The target was the Cas2-like central domain of a PaaX-like transcriptional repressor from Candidatus Doudnabacteria: MPKAAKWDGRWWAVLADIPVKDRVWADQFRVKVKTLGFYPLQRTVWFYPFDPRDEIDFVAEFYHVYRFVTVIRVDKLNENDRQTLQKYFRDQKII

The starting binder was a nanobody of 125 residues: QVQLVETGGGLVQTGGSLRLSCKASGRTSSIFAMGWFRQAPGKERDFVAKIIWRSGRTTYADSVKGRFTISRDNASNMVYLLMNNLKPEDTAVYYCAASVIIRIGGYPPGLYDYWGQGTQVTVSS

Computed backbone of the complex, before any changes:
């Protein structure tokens, strides 16, 4: 069995700027993103150490916010953010 | 709510090929991903391959990359595992599995909600 893939040192970020008129959907989306294990680095930006594109596409479509959600791969972060994220995900045993 | 039935197992010589089939029925619109797992005697159930239902994106265990192909037929709610260049190490009961609960990773058996009964694949020398 492959382990959950070895972490390659890179991050994935989910960016979601959802209009106020869609607030109910936005709140539900954010709750689900947190339940999936993302770290909320900023109010509209969440991080994960592994590729979440399929999962986020599904969730964003389910909550009707797909057009406001972008997933990007992040190679480097400032030292403060990197240490915060690494500690969090190591404490969760994800990396 | 989702029922899975595997077919296509059997006895095959080393180097041979088999195609396993898995028919999904019930609330198939809720399926996020389908996968194949296998379990050899005395071993844990191991990941083989998965396919994301909507996108068709596939992922394979390193031990089967280049030899096995997972595919789907949306019209018939079928998932297939084409196994080429089979080796004695591939001998196992093969299980079809479906995930309706979304979880990142998708490799451990515990992340799958529904399972088929399994089909035996035996690869002889």
């Amino acid at each position: 069995m492959p382990k959950a893939a070895k972490w390659d040192g890179r991050w994935w970020a989910v960016l979601a700027d959802i209009p106020v008129k869609d607030r109910v959907w936005a709140d539900q989306f954010r709750v689900k993103v947190k339940t999936l294990g993302f770290y909320p680095l900023q109010r509209t930006v969440w991080f994960y150490p592994f590729d979440p594109r399929d999962e986020i596409d599904f969730v964003a479509e389910f909550y009707h916010v797909y057009r406001f959600v972008t997933v990007i791969r992040v190679d480097k972060l400032n030292e403060n953010d990197r240490q915060t994220l690494q500690k969090y995900f190591r404490d969760q045993k994800i990396i | 709510q989702v029922q899975l039935v595997e077919t296509g197992g059997g006895l095959v010589q080393t180097g041979g090929s088999l195609r396993l089939s898995c028919k999904a029925s019930g609330r198939t619109s809720s399926i996020f991903a389908m996968g194949w797992f296998r379990q050899a005697p005395g071993k844990e159930r191991d990941f083989v391959a998965k396919i994301i239902w909507r996108s068709g994106r596939t992922t394979y265990a390193d031990s089967v990359k280049g030899r096995f192909t997972i595919s789907r037929d949306n019209a018939s709610n079928m998932v297939y595992l084409l196994m080429n260049n089979l080796k004695p190490e591939d001998t196992a009961v093969y299980y079809c599995a479906a995930s309706v609960i979304i979880r990142i990773g998708g490799y451990p058996p515990g992340l799958y909600d529904y399972w088929g009964q399994g089909t035996q694949v035996t690869v002889s020398s």

With both chains numbered sequentially, the site on the target took in the N-terminal residues M1 to A5, helical K32 and L36, loop residues F38, D51 and P52, Y48 on a strand, and a helical stretch carrying D54, E55, D57, F58 and V59. Every structure and binding change described here was predicted by computer, not measured in the lab. Each step was compared with the parent, the best design up to that point.

Step 1 made three changes in the binder's CDR2: R to W at position 54, S to M at position 55 and R to H at position 57. The starting design had no reliable placement on the target, so the old residues had no contacts to assign. The trio was predicted to weaken binding and was dropped. The variant also lacked a dependable pose, leaving the result unexplained.

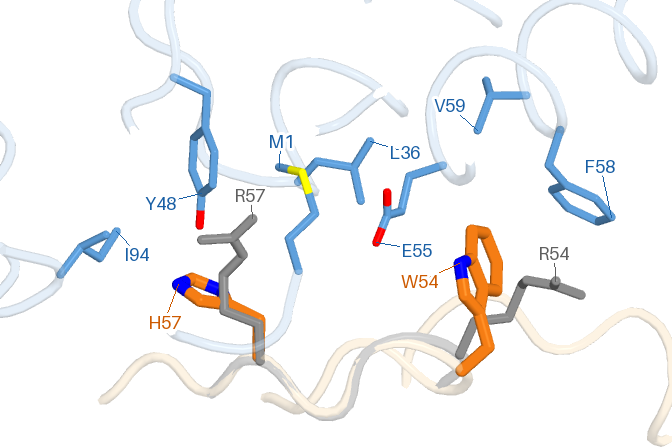
R to W at position 54 and R to H at position 57, overlaid near target residues including L36, Y48, E55 and F58, with old side chains gray, new ones orange and the target's blue. Here and below, any dashes link polar atoms that lie close in one sampled model; only those that persist from model to model count as bonds in the text.

Step 2 changed F to T at position 32, in CDR1, where the old ring had no known partners. Predicted binding weakened, and F32 stayed. With neither version placed convincingly, contacts offered no explanation.

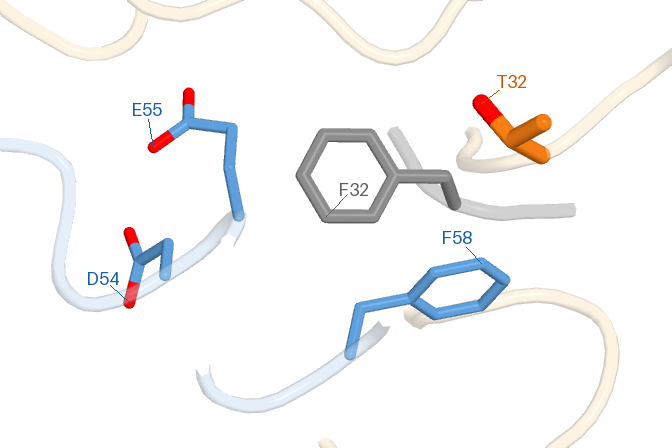
F to T at position 32, with target D54, E55 and F58.

Step 3 changed I to V at position 102, in CDR3, again with no trustworthy contacts beforehand. This was predicted to strengthen binding, and it became the parent. The nanobody now had a credible pose, with V102 against the target's E55, F58 and V59. Valine is one carbon smaller than isoleucine, which may have let the loop settle against the helix.

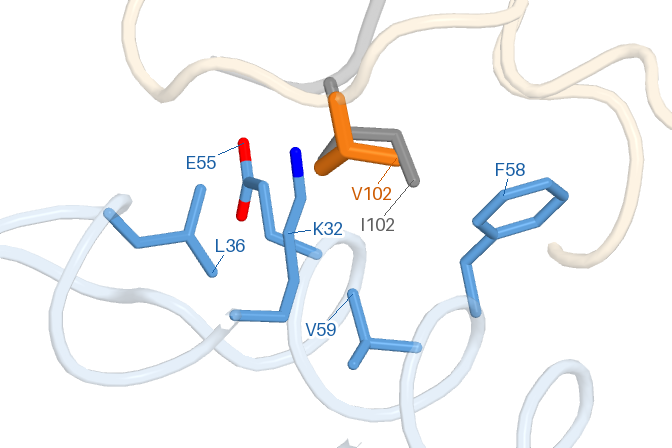
I to V at position 102, with target K32, L36, E55, F58 and V59.

Step 4 changed F to A at position 32, whose ring now lay against target D54, E55 and F58. The change was predicted to weaken binding greatly and was discarded. No reliable pose remained, probably because a methyl group could not cover the surface the ring had covered.

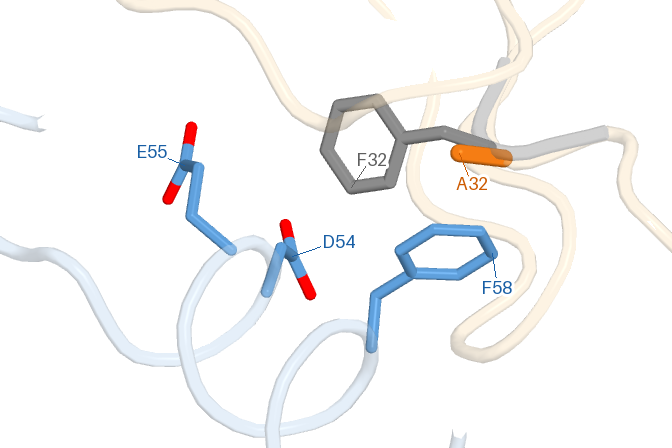
F to A at position 32, overlaid near target D54, E55 and F58.

Step 5 combined F to Y at position 32, T to P at position 59 in CDR2, and R to V at position 103 in CDR3. F32 rested on target D54, E55 and F58, T59 had no lasting contact, and R103 grazed L36 and E55. Predicted binding was far weaker, so the parent stood. The pose became uncertain. An added hydroxyl, a constrained backbone or a lost positive charge could each have contributed.

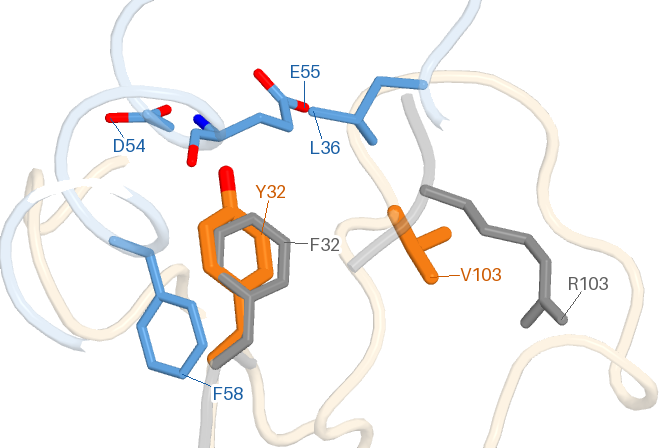
F to Y at position 32 and R to V at position 103, overlaid near target L36, D54, E55 and F58.

Step 6 changed I to M at position 104, a CDR3 residue nestled against target F38, Y48 and E55. The swap was predicted to strengthen binding and was kept. M104 held on to Y48 and E55 and reached L36 and P52, though F38 dropped out at this stage. A longer, unbranched side chain probably followed this largely hydrophobic patch more easily.

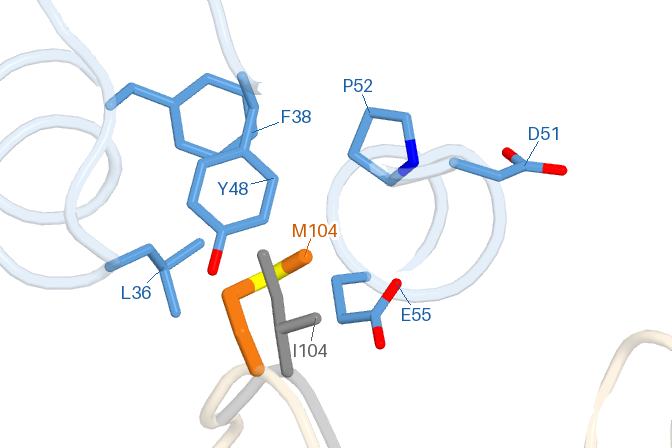
I to M at position 104, with target L36, F38, Y48, D51, P52 and E55.

Step 7 changed S to T at position 55, along with Y to W at position 107 and P to R at position 108 in CDR3. S55 hydrogen-bonded to target D54, Y107 leaned on P2, and P108 had no consistent partner. Predicted binding was about the same, and the set was not adopted. T55 lost the hydrogen bond, W107 still met P2, and R108 found no steady contact. Either the changes mattered little or their effects cancelled.

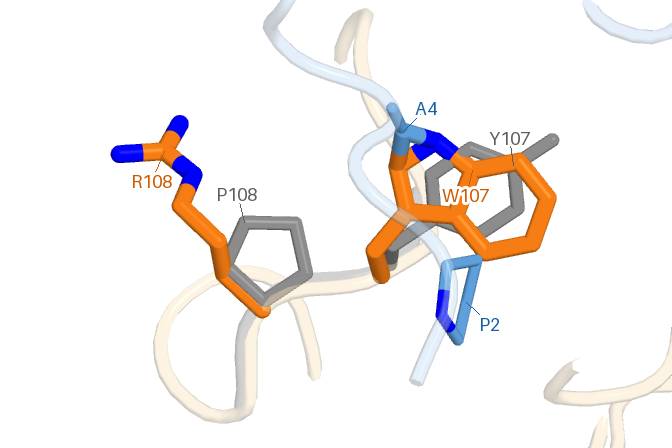
Y to W at position 107 and P to R at position 108, overlaid near target P2 and A4.

Step 8 changed only S to T at position 55, the residue hydrogen-bonded to target D54. This was predicted to leave binding essentially unchanged, and the parent remained. T55 merely brushed D54 and D57, suggesting that serine's hydrogen bond was worth little.

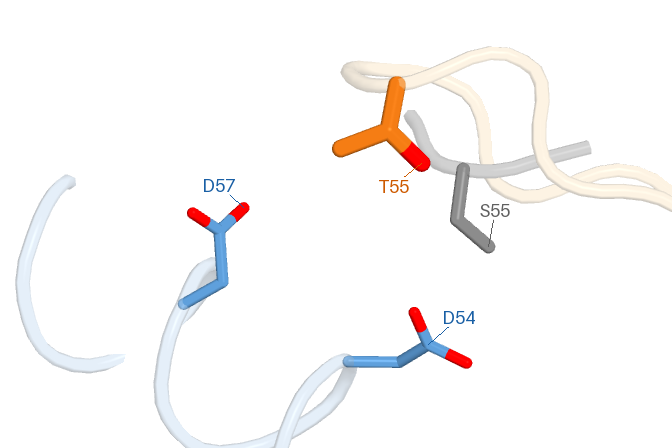
S to T at position 55, with target D54 and D57.

Step 9 brought together F to Y at position 32, V to F at position 102 and R to K at position 103. F32 sat on target D54, E55 and F58, while R103 lightly touched L36 and E55. V102 contacted E55, F58 and V59, and its backbone hydrogen-bonded to K32. The combination was predicted to weaken binding sharply and was set aside. It had no dependable pose. Crowding at position 102 was plausible, but Y32 had also appeared in step 5, and no change was isolated.

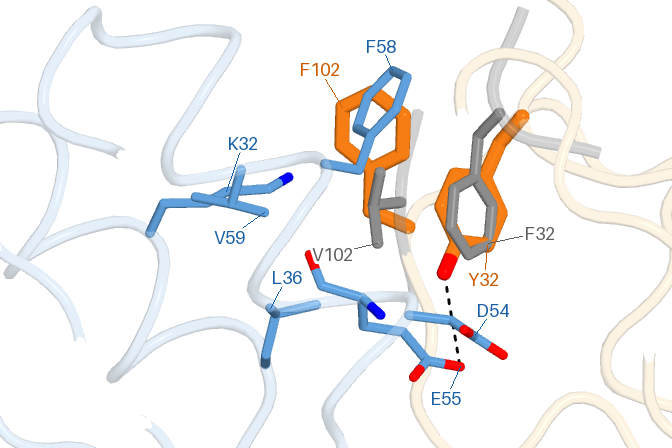
V to F at position 102 and F to Y at position 32, with target K32, L36, D54, E55, F58 and V59.

Step 10 changed S to T at position 55, Y to W at position 107 and, also in CDR3, L to N at position 111. S55 had its hydrogen bond to target D54, Y107 touched P2, and L111 had no stable contact. Predicted binding strengthened, and all three were carried forward. The contacts did not show why: T55 only skimmed D54 and D57, neither W107 nor N111 engaged the target steadily, and the binder's framework residue F47 lost P2. N111 was the new ingredient, but it was never tested alone.

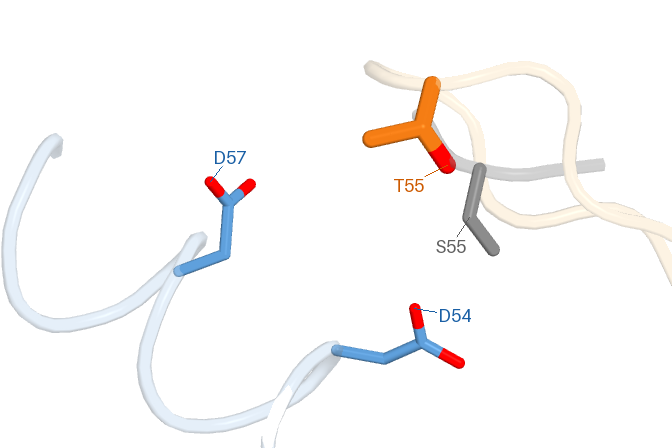
S to T at position 55, with target D54 and D57.

Step 11 changed G to E at position 110, a CDR3 residue with no regular target contact. It made little difference to predicted binding and was not kept. E110 found no partner either, which probably explained the tolerance for a new charge.

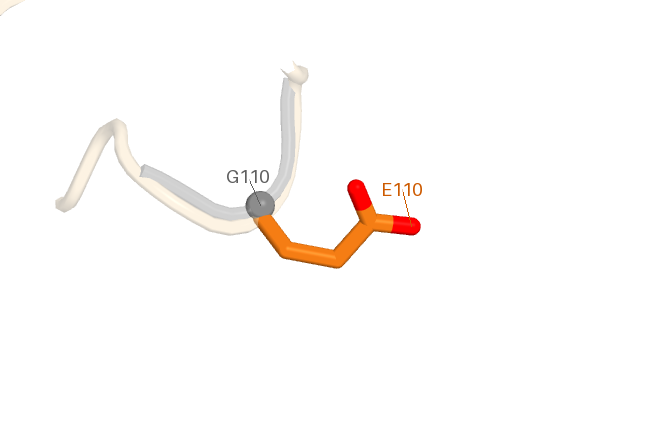
G to E at position 110, with no target residue close enough to draw.

Step 12 changed R to Y at position 57. The arginine lay against target D54 and formed a salt bridge with it. The substitution was predicted to weaken binding severely, so R57 stayed. Y57 made only glancing contact with D54, and the likely cost was the lost pairing of opposite charges.

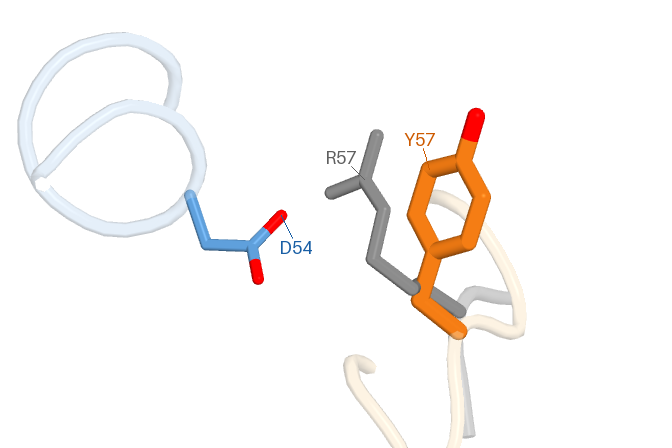
R to Y at position 57, with target D54.

Step 13 changed P to R at position 108, where the proline still had no steady contact. This time the change was predicted to strengthen binding, giving a new parent. R108 itself made no lasting contact, but the binder's F47 and T59 now met target P2, and W107 reached A5. Removing proline may have let CDR3 rearrange near the target's N terminus. The neutral result in step 7, which lacked N111, suggested that any benefit depended on the surrounding loop.

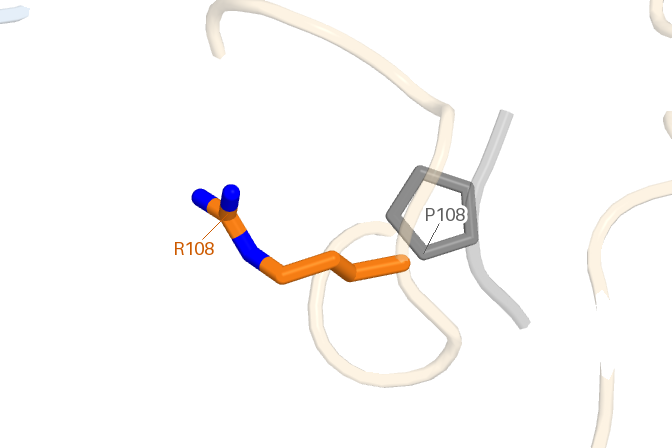
P to R at position 108, with no target residue close enough to draw.

Step 14 changed G to Y at position 105, a CDR3 residue in slight contact with target E55. Binding was predicted to weaken, and the glycine was retained. Y105 gained a contact with target F50, but T59 lost P2 and W107 lost A5. The bulky ring may have shifted the loop, costing more than it added.

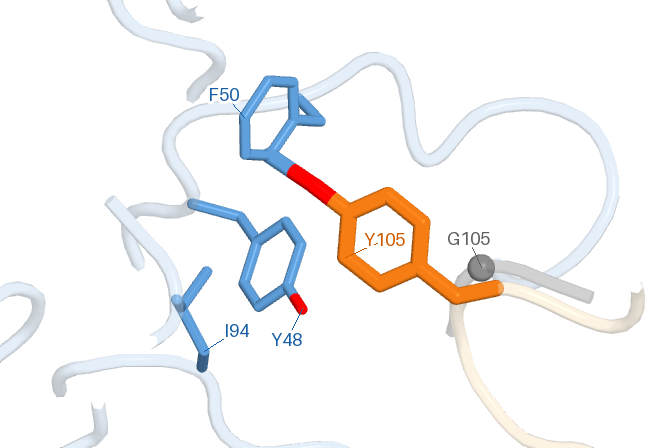
G to Y at position 105, with target Y48, F50 and I94.

Step 15 changed I to G at position 52, in CDR2, where the isoleucine pressed against target D54. This was predicted to weaken binding and was not carried forward. G52 scarcely reached D54. The binder's K50 gained a salt bridge to target E55, and T55 packed against and hydrogen-bonded to D54. However, F47 and T59 lost P2, and V102 lost its backbone bond to K32. The missing bulk probably let the binder shift in a way the new polar contacts could not repay.

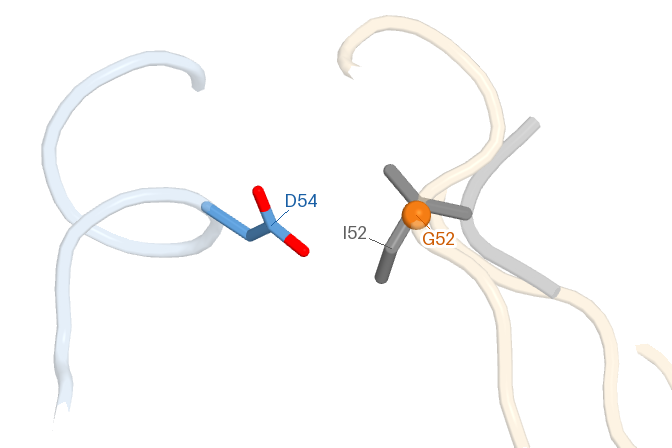
I to G at position 52, with target D54.

Step 16 changed F to G at position 32, the ring seated on target D54, E55 and F58. Predicted binding fell steeply, and the change was rejected. As with alanine, no convincing pose survived, again pointing to a need for the ring's broad surface.

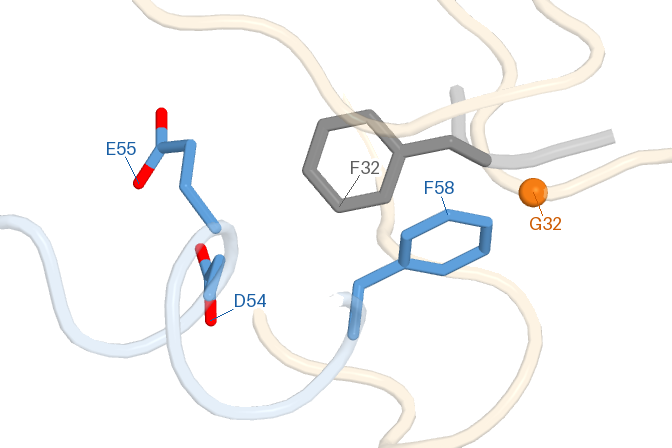
F to G at position 32, with target D54, E55 and F58.

The best design came from step 13 and carried T55, V102, M104, W107, R108 and N111. It had a confidently modelled interface and was predicted to bind far more strongly than the start: QVQLVETGGGLVQTGGSLRLSCKASGRTSSIFAMGWFRQAPGKERDFVAKIIWRTGRTTYADSVKGRFTISRDNASNMVYLLMNNLKPEDTAVYYCAASVIVRMGGWRPGNYDYWGQGTQVTVSS

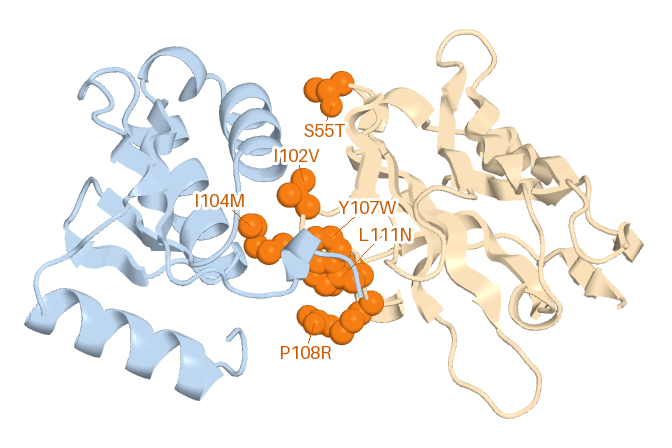
The final complex, with the target pale blue, the binder pale orange and side chains that differ from the start as orange spheres.

Against this target, the predictions favored close packing on the helix from D54 to V59. That meant phenylalanine at binder position 32 over D54, E55 and F58, and a compact valine at 102 against E55, F58 and V59, its backbone bonded to K32. Target D54 was best served by hydrophobic bulk at binder position 52 and a positively charged arginine at 57. A flexible methionine at 104 suited the neighboring patch, finally touching L36, F38, Y48, P52 and E55. At the target's N terminus, the binder's F47, T59 and W107 rested on P2, with W107 also reaching A5, an arrangement that appeared when arginine replaced proline at 108.

The predictions argued against shrinking binder positions 32 or 52, giving up the salt bridge at 57, or putting a large ring at 105. Tyrosine at 32 and phenylalanine at 102 also looked risky, though both were tried only alongside other changes.